The binder covers a surface of an Actinomycetes metallopeptidase family protein where helices bearing isoleucines and arginines lie beside a loop containing methionine and proline.

Target sequence: MRPPLPPIDTRVERFDIAVGAAAEFLRSAWAELREVSFEIGIMPPAATDGIPRWTVLREEKRIILYRIPIERLGHPHHDDDLHRRMMIEGAVFRAAAEYLDRDPWDLGPERFRYF

Starting minibinder, 64 residues: ETLFELLREVKKKHPDSEFVEDVLNEGESAFSPGDKANIKAMLMEELKELGDDYFIARAEAVPN

Predicted complex (target, then binder):
Amino acid sequence: MRPPLPPIDTRVERFDIAVGAAAEFLRSAWAELREVSFEIGIMPPAATDGIPRWTVLREEKRIILYRIPIERLGHPHHDDDLHRRMMIEGAVFRAAAEYLDRDPWDLGPERFRYF
Amino acid sequence: ETLFELLREVKKKHPDSEFVEDVLNEGESAFSPGDKANIKAMLMEELKELGDDYFIARAEAVPN
């Protein structure tokens, strides 16, 4: 028997937790991010060349992560909770790297992950 | 038929679709017309993954 979908409020809560944890780590590691608002949106405005998973509003010090595209476009088939969390955190890191104009690898090098 | 009327019917046949559930949970008023174009495009991809030719045809008939 295939397991049923987790309740919708649990899935939303897990998304929020993953974004918050990644944002908290990034703010502690990068002074330029301490004033940045990591916001959660549902769906980006329409675009003719694709559906973005995040928007960086540098002048406003805002990063908006779009929940539906991140969960759907990064995982065309449903994955387990660990892979979902890794994909969500990866999106946050890539959005932050865009804000900083840096390579995503600079934000989360393997050395920091072992502390 | 509006996009959201269709989404509600898709939900009945495919209760396991996280995408359809997420969109319906936010409600139609949460989305601009531009957002609805994105929702329609993503619904088409979801229905193709589900292999549901009946709902694919209905979704193609929904105005953008």

The binder's helix 2 sets acidic side chains against target R11, R67 and R84, while F31 and helix 3 cover the region around target M43. Each mutant is compared with the parent sequence, the best design up to that point. All structures and changes in binding are computed predictions, not measurements.

## D16->A and E49->G

Binder D16, in a loop, grazes target L5, and E49 in helix 3 brushes target R72, P76 and H77. The mutant shows essentially unchanged predicted binding, and the parent stays. Its placement is too uncertain to interpret.

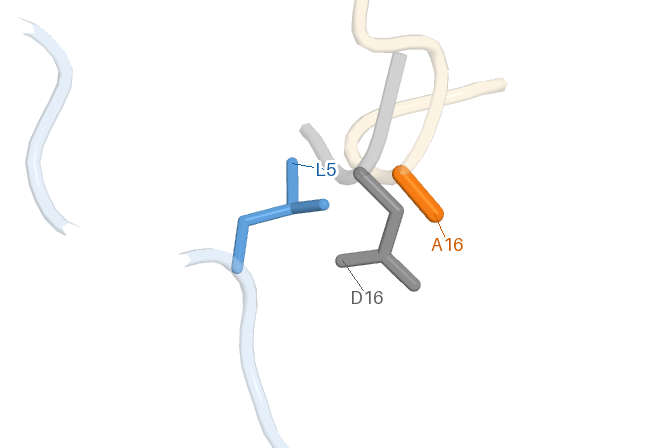
D16->A beside target L5, with the old side chain gray, the new one orange and the target blue. Throughout, dashed lines are the polar contacts of just the one model drawn; the text counts only contacts that most of the models share.

## V23->L and Y54->E

Binder V23 in helix 2 just reaches target I68, while Y54 in helix 4 has no lasting contact. These substitutions likely make the binder neither tighter nor looser, and are not kept. Leucine rests against target I68, but binder E21 leaves target I8, so gains and losses may cancel.

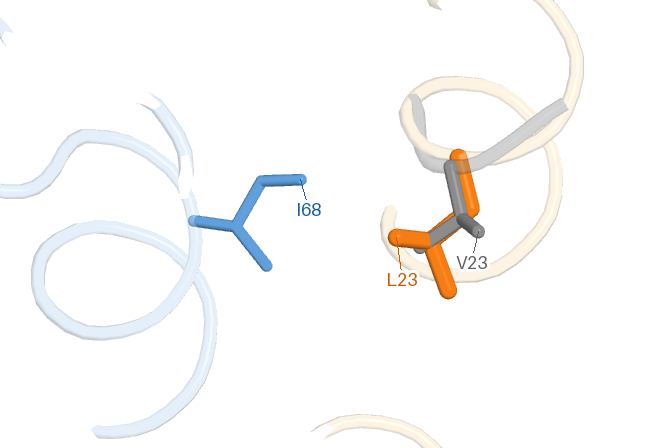
V23->L beside target I68.

## D35->L and N38->I

In helix 3, binder D35 skims target M43, P44 and P45. N38 lies against target M43 and I51 and hydrogen-bonds to the P44 and P45 backbone. The modelled interaction is neither stronger nor weaker, and the parent stays. Isoleucine cannot make those hydrogen bonds, but no reliable structure shows why the mutant copes.

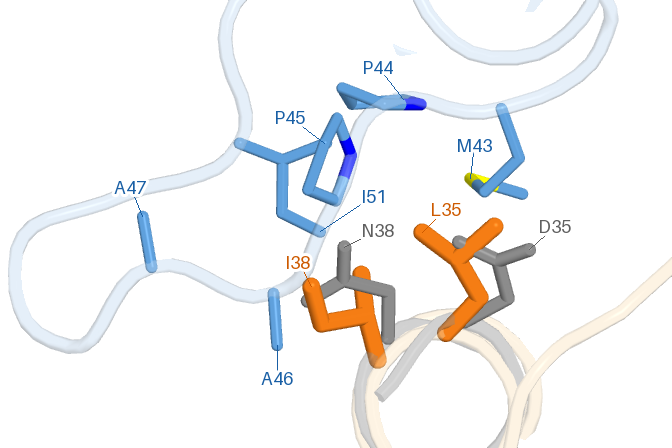
N38->I and D35->L laid onto the parent's pose, near target M43, P44, P45 and I51.

## S17->M and M42->V

Binder loop residue S17 grazes target L5, and M42 in helix 3 nestles among target M43, I51, I68 and R72. Predicted binding suffers, and the pair is dropped. The mutant's position is uncertain. Short, branched valine may fail to fill methionine's space, though S17->M could also be responsible.

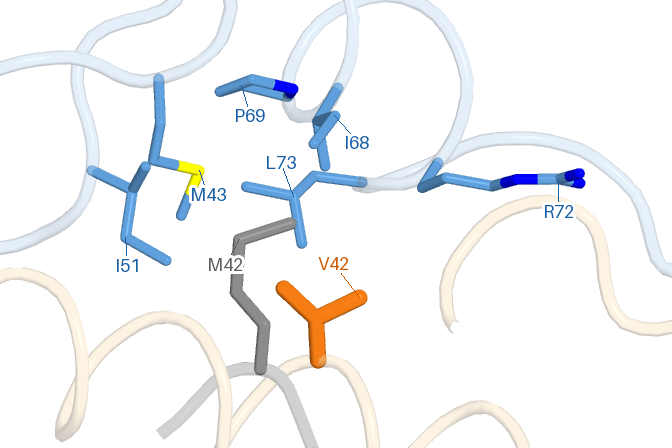
M42->V among target M43, I51, I68 and R72.

## E18->V and A37->I

Binder E18 in helix 2 touches target L5 and R11 and forms a salt bridge with R84. A37 in helix 3 has no stable partner. This mutant is probably a far stronger binder than the parent sequence, and replaces it. V18 keeps the contact with target L5, while binder V23 and F31 gain target I68 and binder I39 gains target M43. A compact nonpolar residue may let the binder settle better, outweighing lost salt bridges to target R84 and R67, although I37 may contribute.

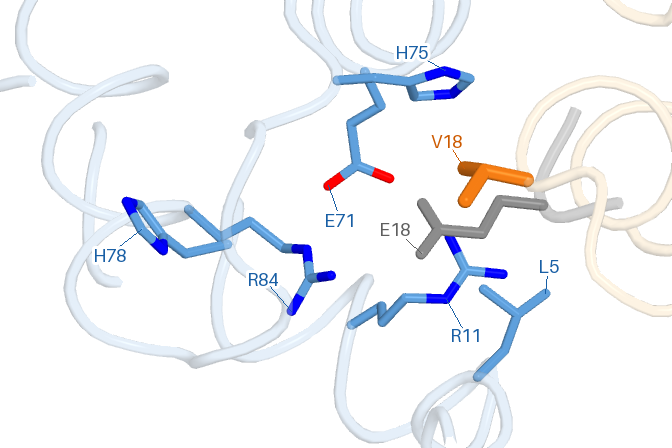
E18->V near target L5, R11 and R84.

## V18->L and D22->A

Binder V18 rests on target L5. D22, one turn along, pairs with target R11 and touches I68, close to the like charge of E71. The mutant shows poorer predicted binding and is discarded. Leucine reaches target R11, but alanine makes only glancing contacts, suggesting that the aspartate is worth its possible repulsion or that leucine is too large.

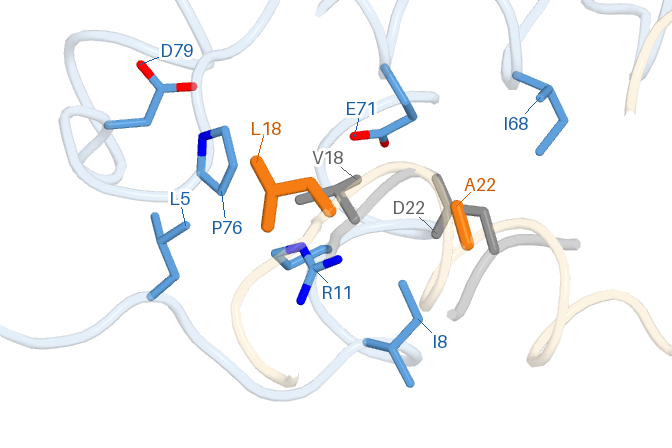
V18->L and D22->A near target L5, R11, I68 and E71.

## P15->K and V18->Y

Binder loop residue P15 brushes target L5, which V18 contacts more fully. The substitutions likely make the binder far looser, and the parent stays. Lysine remains peripheral, while tyrosine spreads over target L5, P6 and R11. Binder V23 loses target I68, so the bulky ring may displace helix 2.

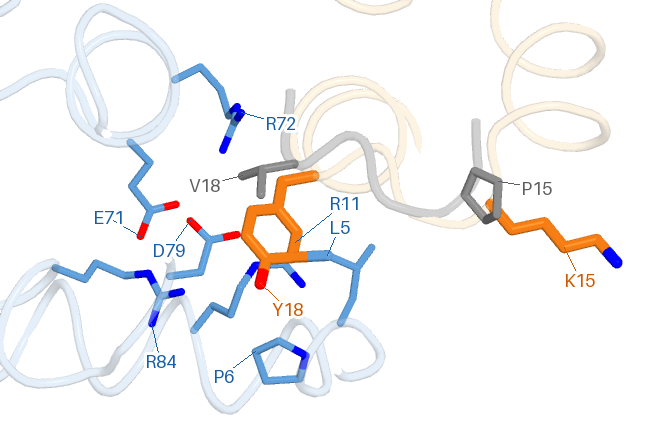
V18->Y and P15->K near target L5, P6 and R11.

## V18->E and E45->N

Binder V18 lies on target L5, and E45 in helix 3 skims target R72. The computed interaction becomes far weaker, and neither substitution is kept. Glutamate regains its bridge to target R84 and N45 has no steady partner. Binder V23 and F31 leave target I68, a loss the bridge apparently does not repay here.

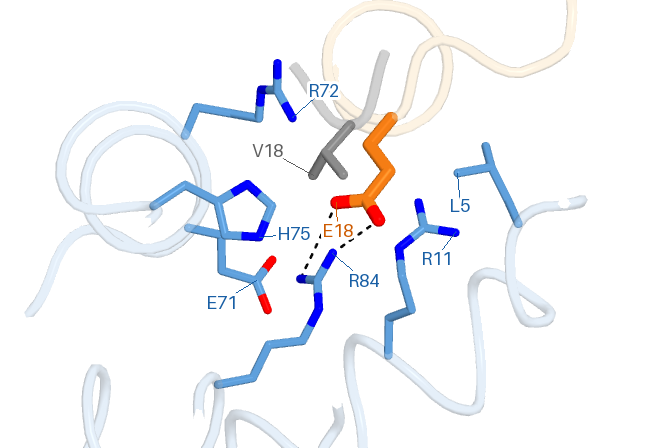
V18->E near target L5, R11 and R84.

## V18->E and N38->S

Binder V18 meets target L5, while N38 contacts target M43, I51 and the P44 backbone. Predicted binding is about unaffected, and the parent stays. Serine keeps the M43 contact and the hydrogen bond, and E18 now pairs with target R11, R72 and R84. These extra bridges, or serine's fit against the loop, may offset packing again lost at target I68.

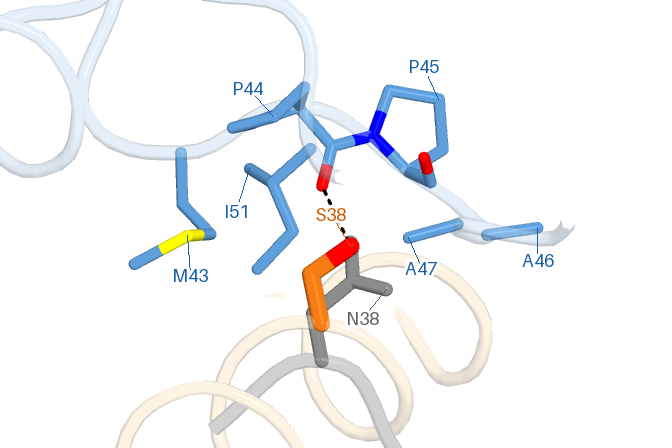
N38->S near target M43, P44 and I51.

## V18->E and Y54->E

Binder V18 contacts target L5, whereas Y54 has no regular partner. The mutant is probably much the weaker binder and is set aside. E54 finds no lasting contact, and E18 bridges only to target R84. Binder V23, F31 and I39 lose the packing that arrived with valine. Since Y54->E was tolerated alongside V23->L, position 18 is the likelier cause.

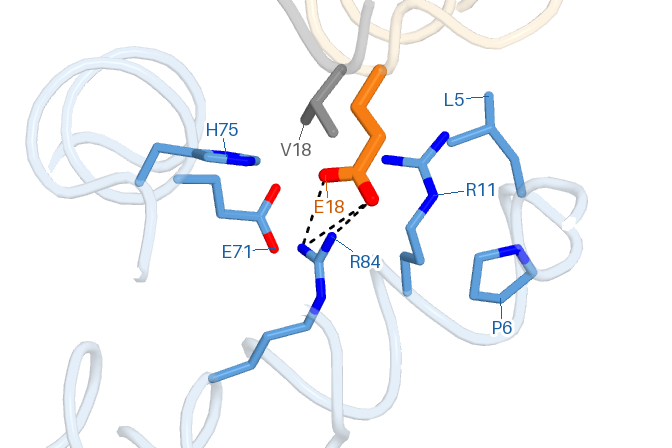
V18->E beside target L5, P6, R11 and R84.

## D16->P and E49->R

In this parent, binder D16 and E49 form salt bridges with target R2 and R72, respectively. The mutant shows far poorer predicted binding and is dropped. It cannot be placed reliably. Removing both acids was tolerated in the starting design, so loop strain from proline or repulsion between arginines may add to the loss of the bridges.

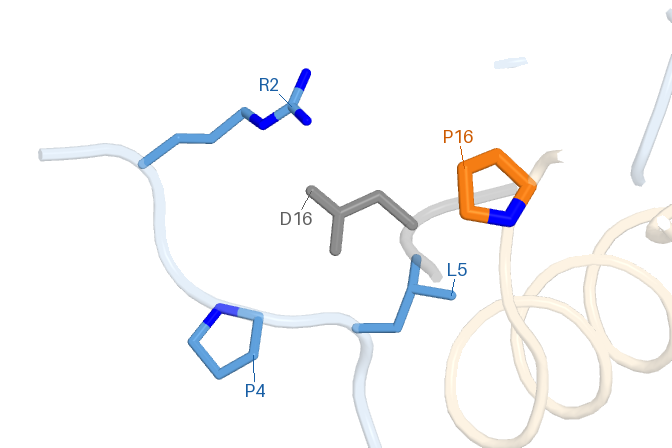
D16->P laid onto the parent's pose, near target R2, P4 and L5.

## K12->A and D35->S

Binder K12 in helix 1 has no persistent target contact, and D35 leans on target M43. The pair likely makes the binder tighter, and both enter the parent sequence. S35 keeps M43 and adds hydrogen bonds to the target backbone at P44 and P45. Binder S32 also bonds to P45, and D22 regains target R67. A small neutral side chain may suit the loop's carbonyls better than an acid, though an indirect effect of A12 remains possible.

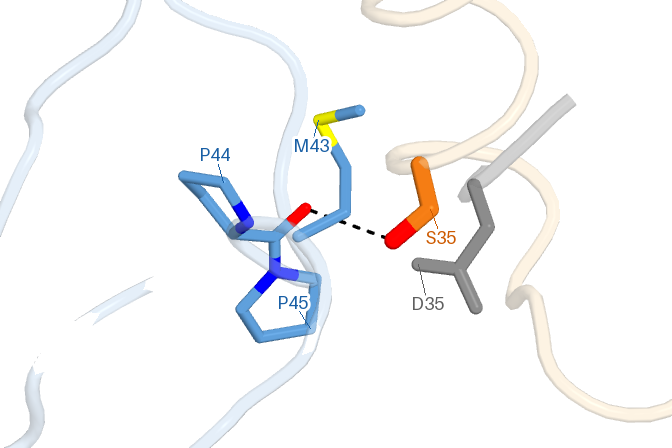
D35->S beside target M43, P44 and P45.

## S35->Y and N38->W

Binder S35 and N38 both touch target M43 and hydrogen-bond to the adjoining loop backbone. The modelled interaction becomes far weaker, and the parent stays. No dependable arrangement emerges, but two large rings plausibly crowd this close approach.

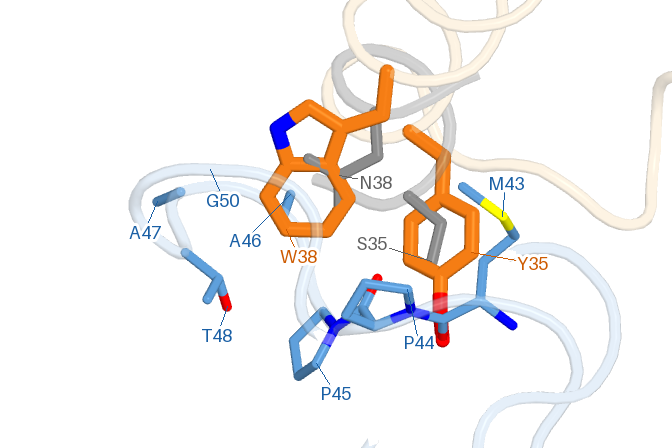
N38->W and S35->Y along target M43 through T48.

## G34->S and I39->V

In helix 3, binder G34 lightly touches target P44 through A47, and I39 grazes target M43. Predicted binding improves, and both substitutions are carried forward. S34 lies against target P45 and hydrogen-bonds to the A46 backbone, while V39 settles on target M43. Together they may seat the helix more snugly, although binder S32 and S35 give up hydrogen bonds.

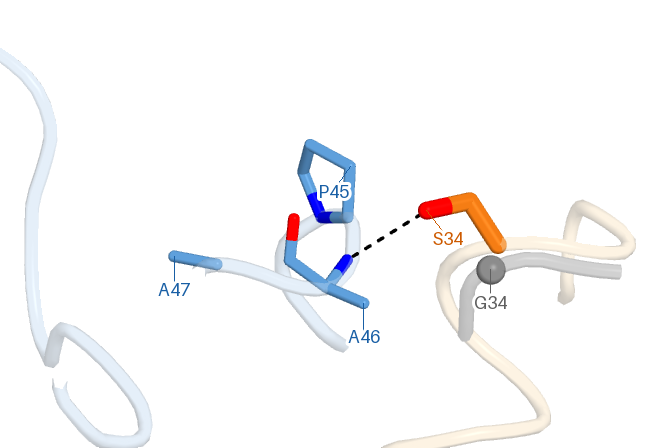
G34->S beside target P45, A46 and A47.

## S35->E and M42->F

Binder S35 touches target M43, and M42 fits among target M43, I51, I68 and L73. The mutant is probably the weaker binder and is not kept. E35 retains M43, while phenylalanine exchanges target I68 and L73 for P69 and R72. The rigid ring may fit less well, or the acid may suit the loop poorly, despite new salt bridges to target R72.

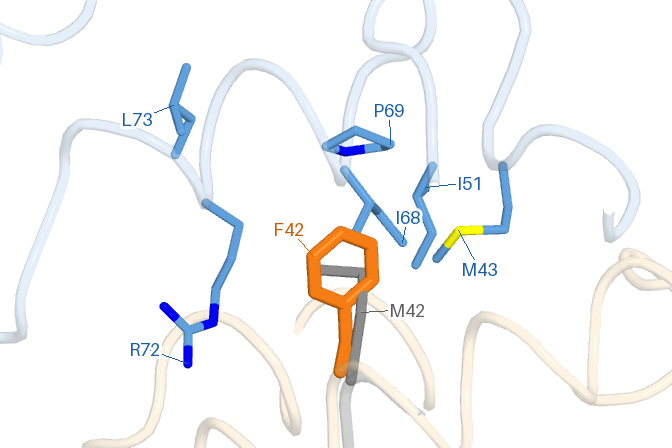
M42->F among target M43, I51, I68, P69, R72 and L73.

## V18->D and N38->M

Binder V18 contacts target L5 and R72. N38 touches target M43 and I51 and bonds to the P44 and P45 backbone. The mutant shows far poorer predicted binding and is discarded. Aspartate pairs with target R11 and R84 but leaves L5 and approaches the like charge of D79. Methionine covers the loop without asparagine's hydrogen bonds, and binder S34 loses its hold. Either change could explain the decline.

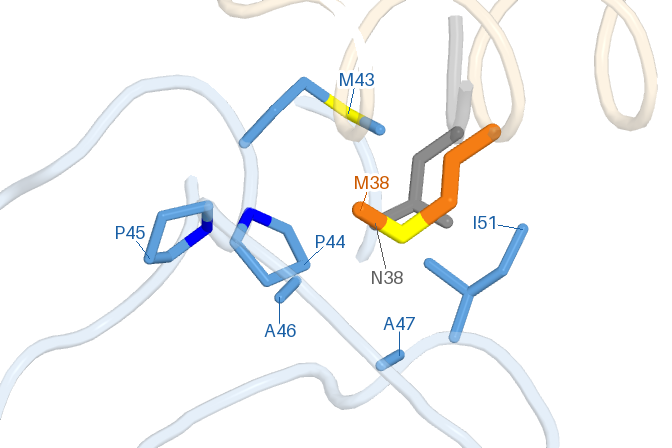
N38->M near target M43, P44, A46, A47 and I51.

## The final design

The best design combines K12->A, E18->V, G34->S, D35->S, A37->I and I39->V. Its interface is confidently modelled, and it is predicted to bind far better than the start.

Final sequence: ETLFELLREVKAKHPDSVFVEDVLNEGESAFSPSSKINVKAMLMEELKELGDDYFIARAEAVPN

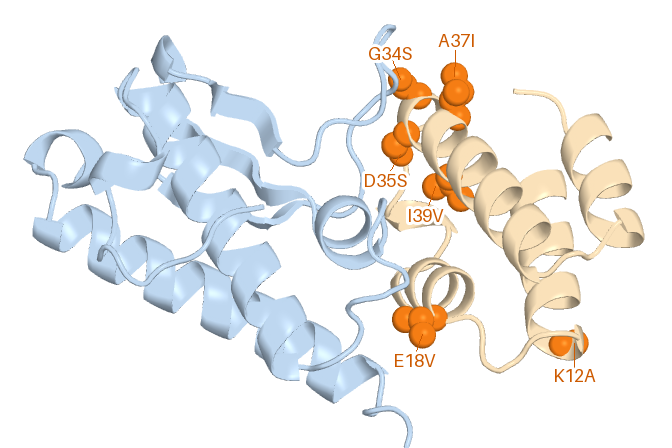
The final complex, with the target pale blue, the binder pale orange and the substituted side chains as orange spheres.

On the binder's helix 2, the predictions favor compact, nonpolar valine at 18 against target L5, with acids retained at 21, 22 and 26 facing target R11 and R67. Binder F19 and F31, never varied, join flexible M42 in covering target I68. Along the target loop from M43 to A46, they favor small polar residues at binder positions 34, 35 and 38, supported by nonpolar I37 and V39.

The predictions generally disfavor an acid or aromatic ring at 18, paired large rings at 35 and 38, valine or phenylalanine at 42, and proline at 16 with arginine at 49. Because every mutant carries two substitutions, each preference at a single position remains an inference.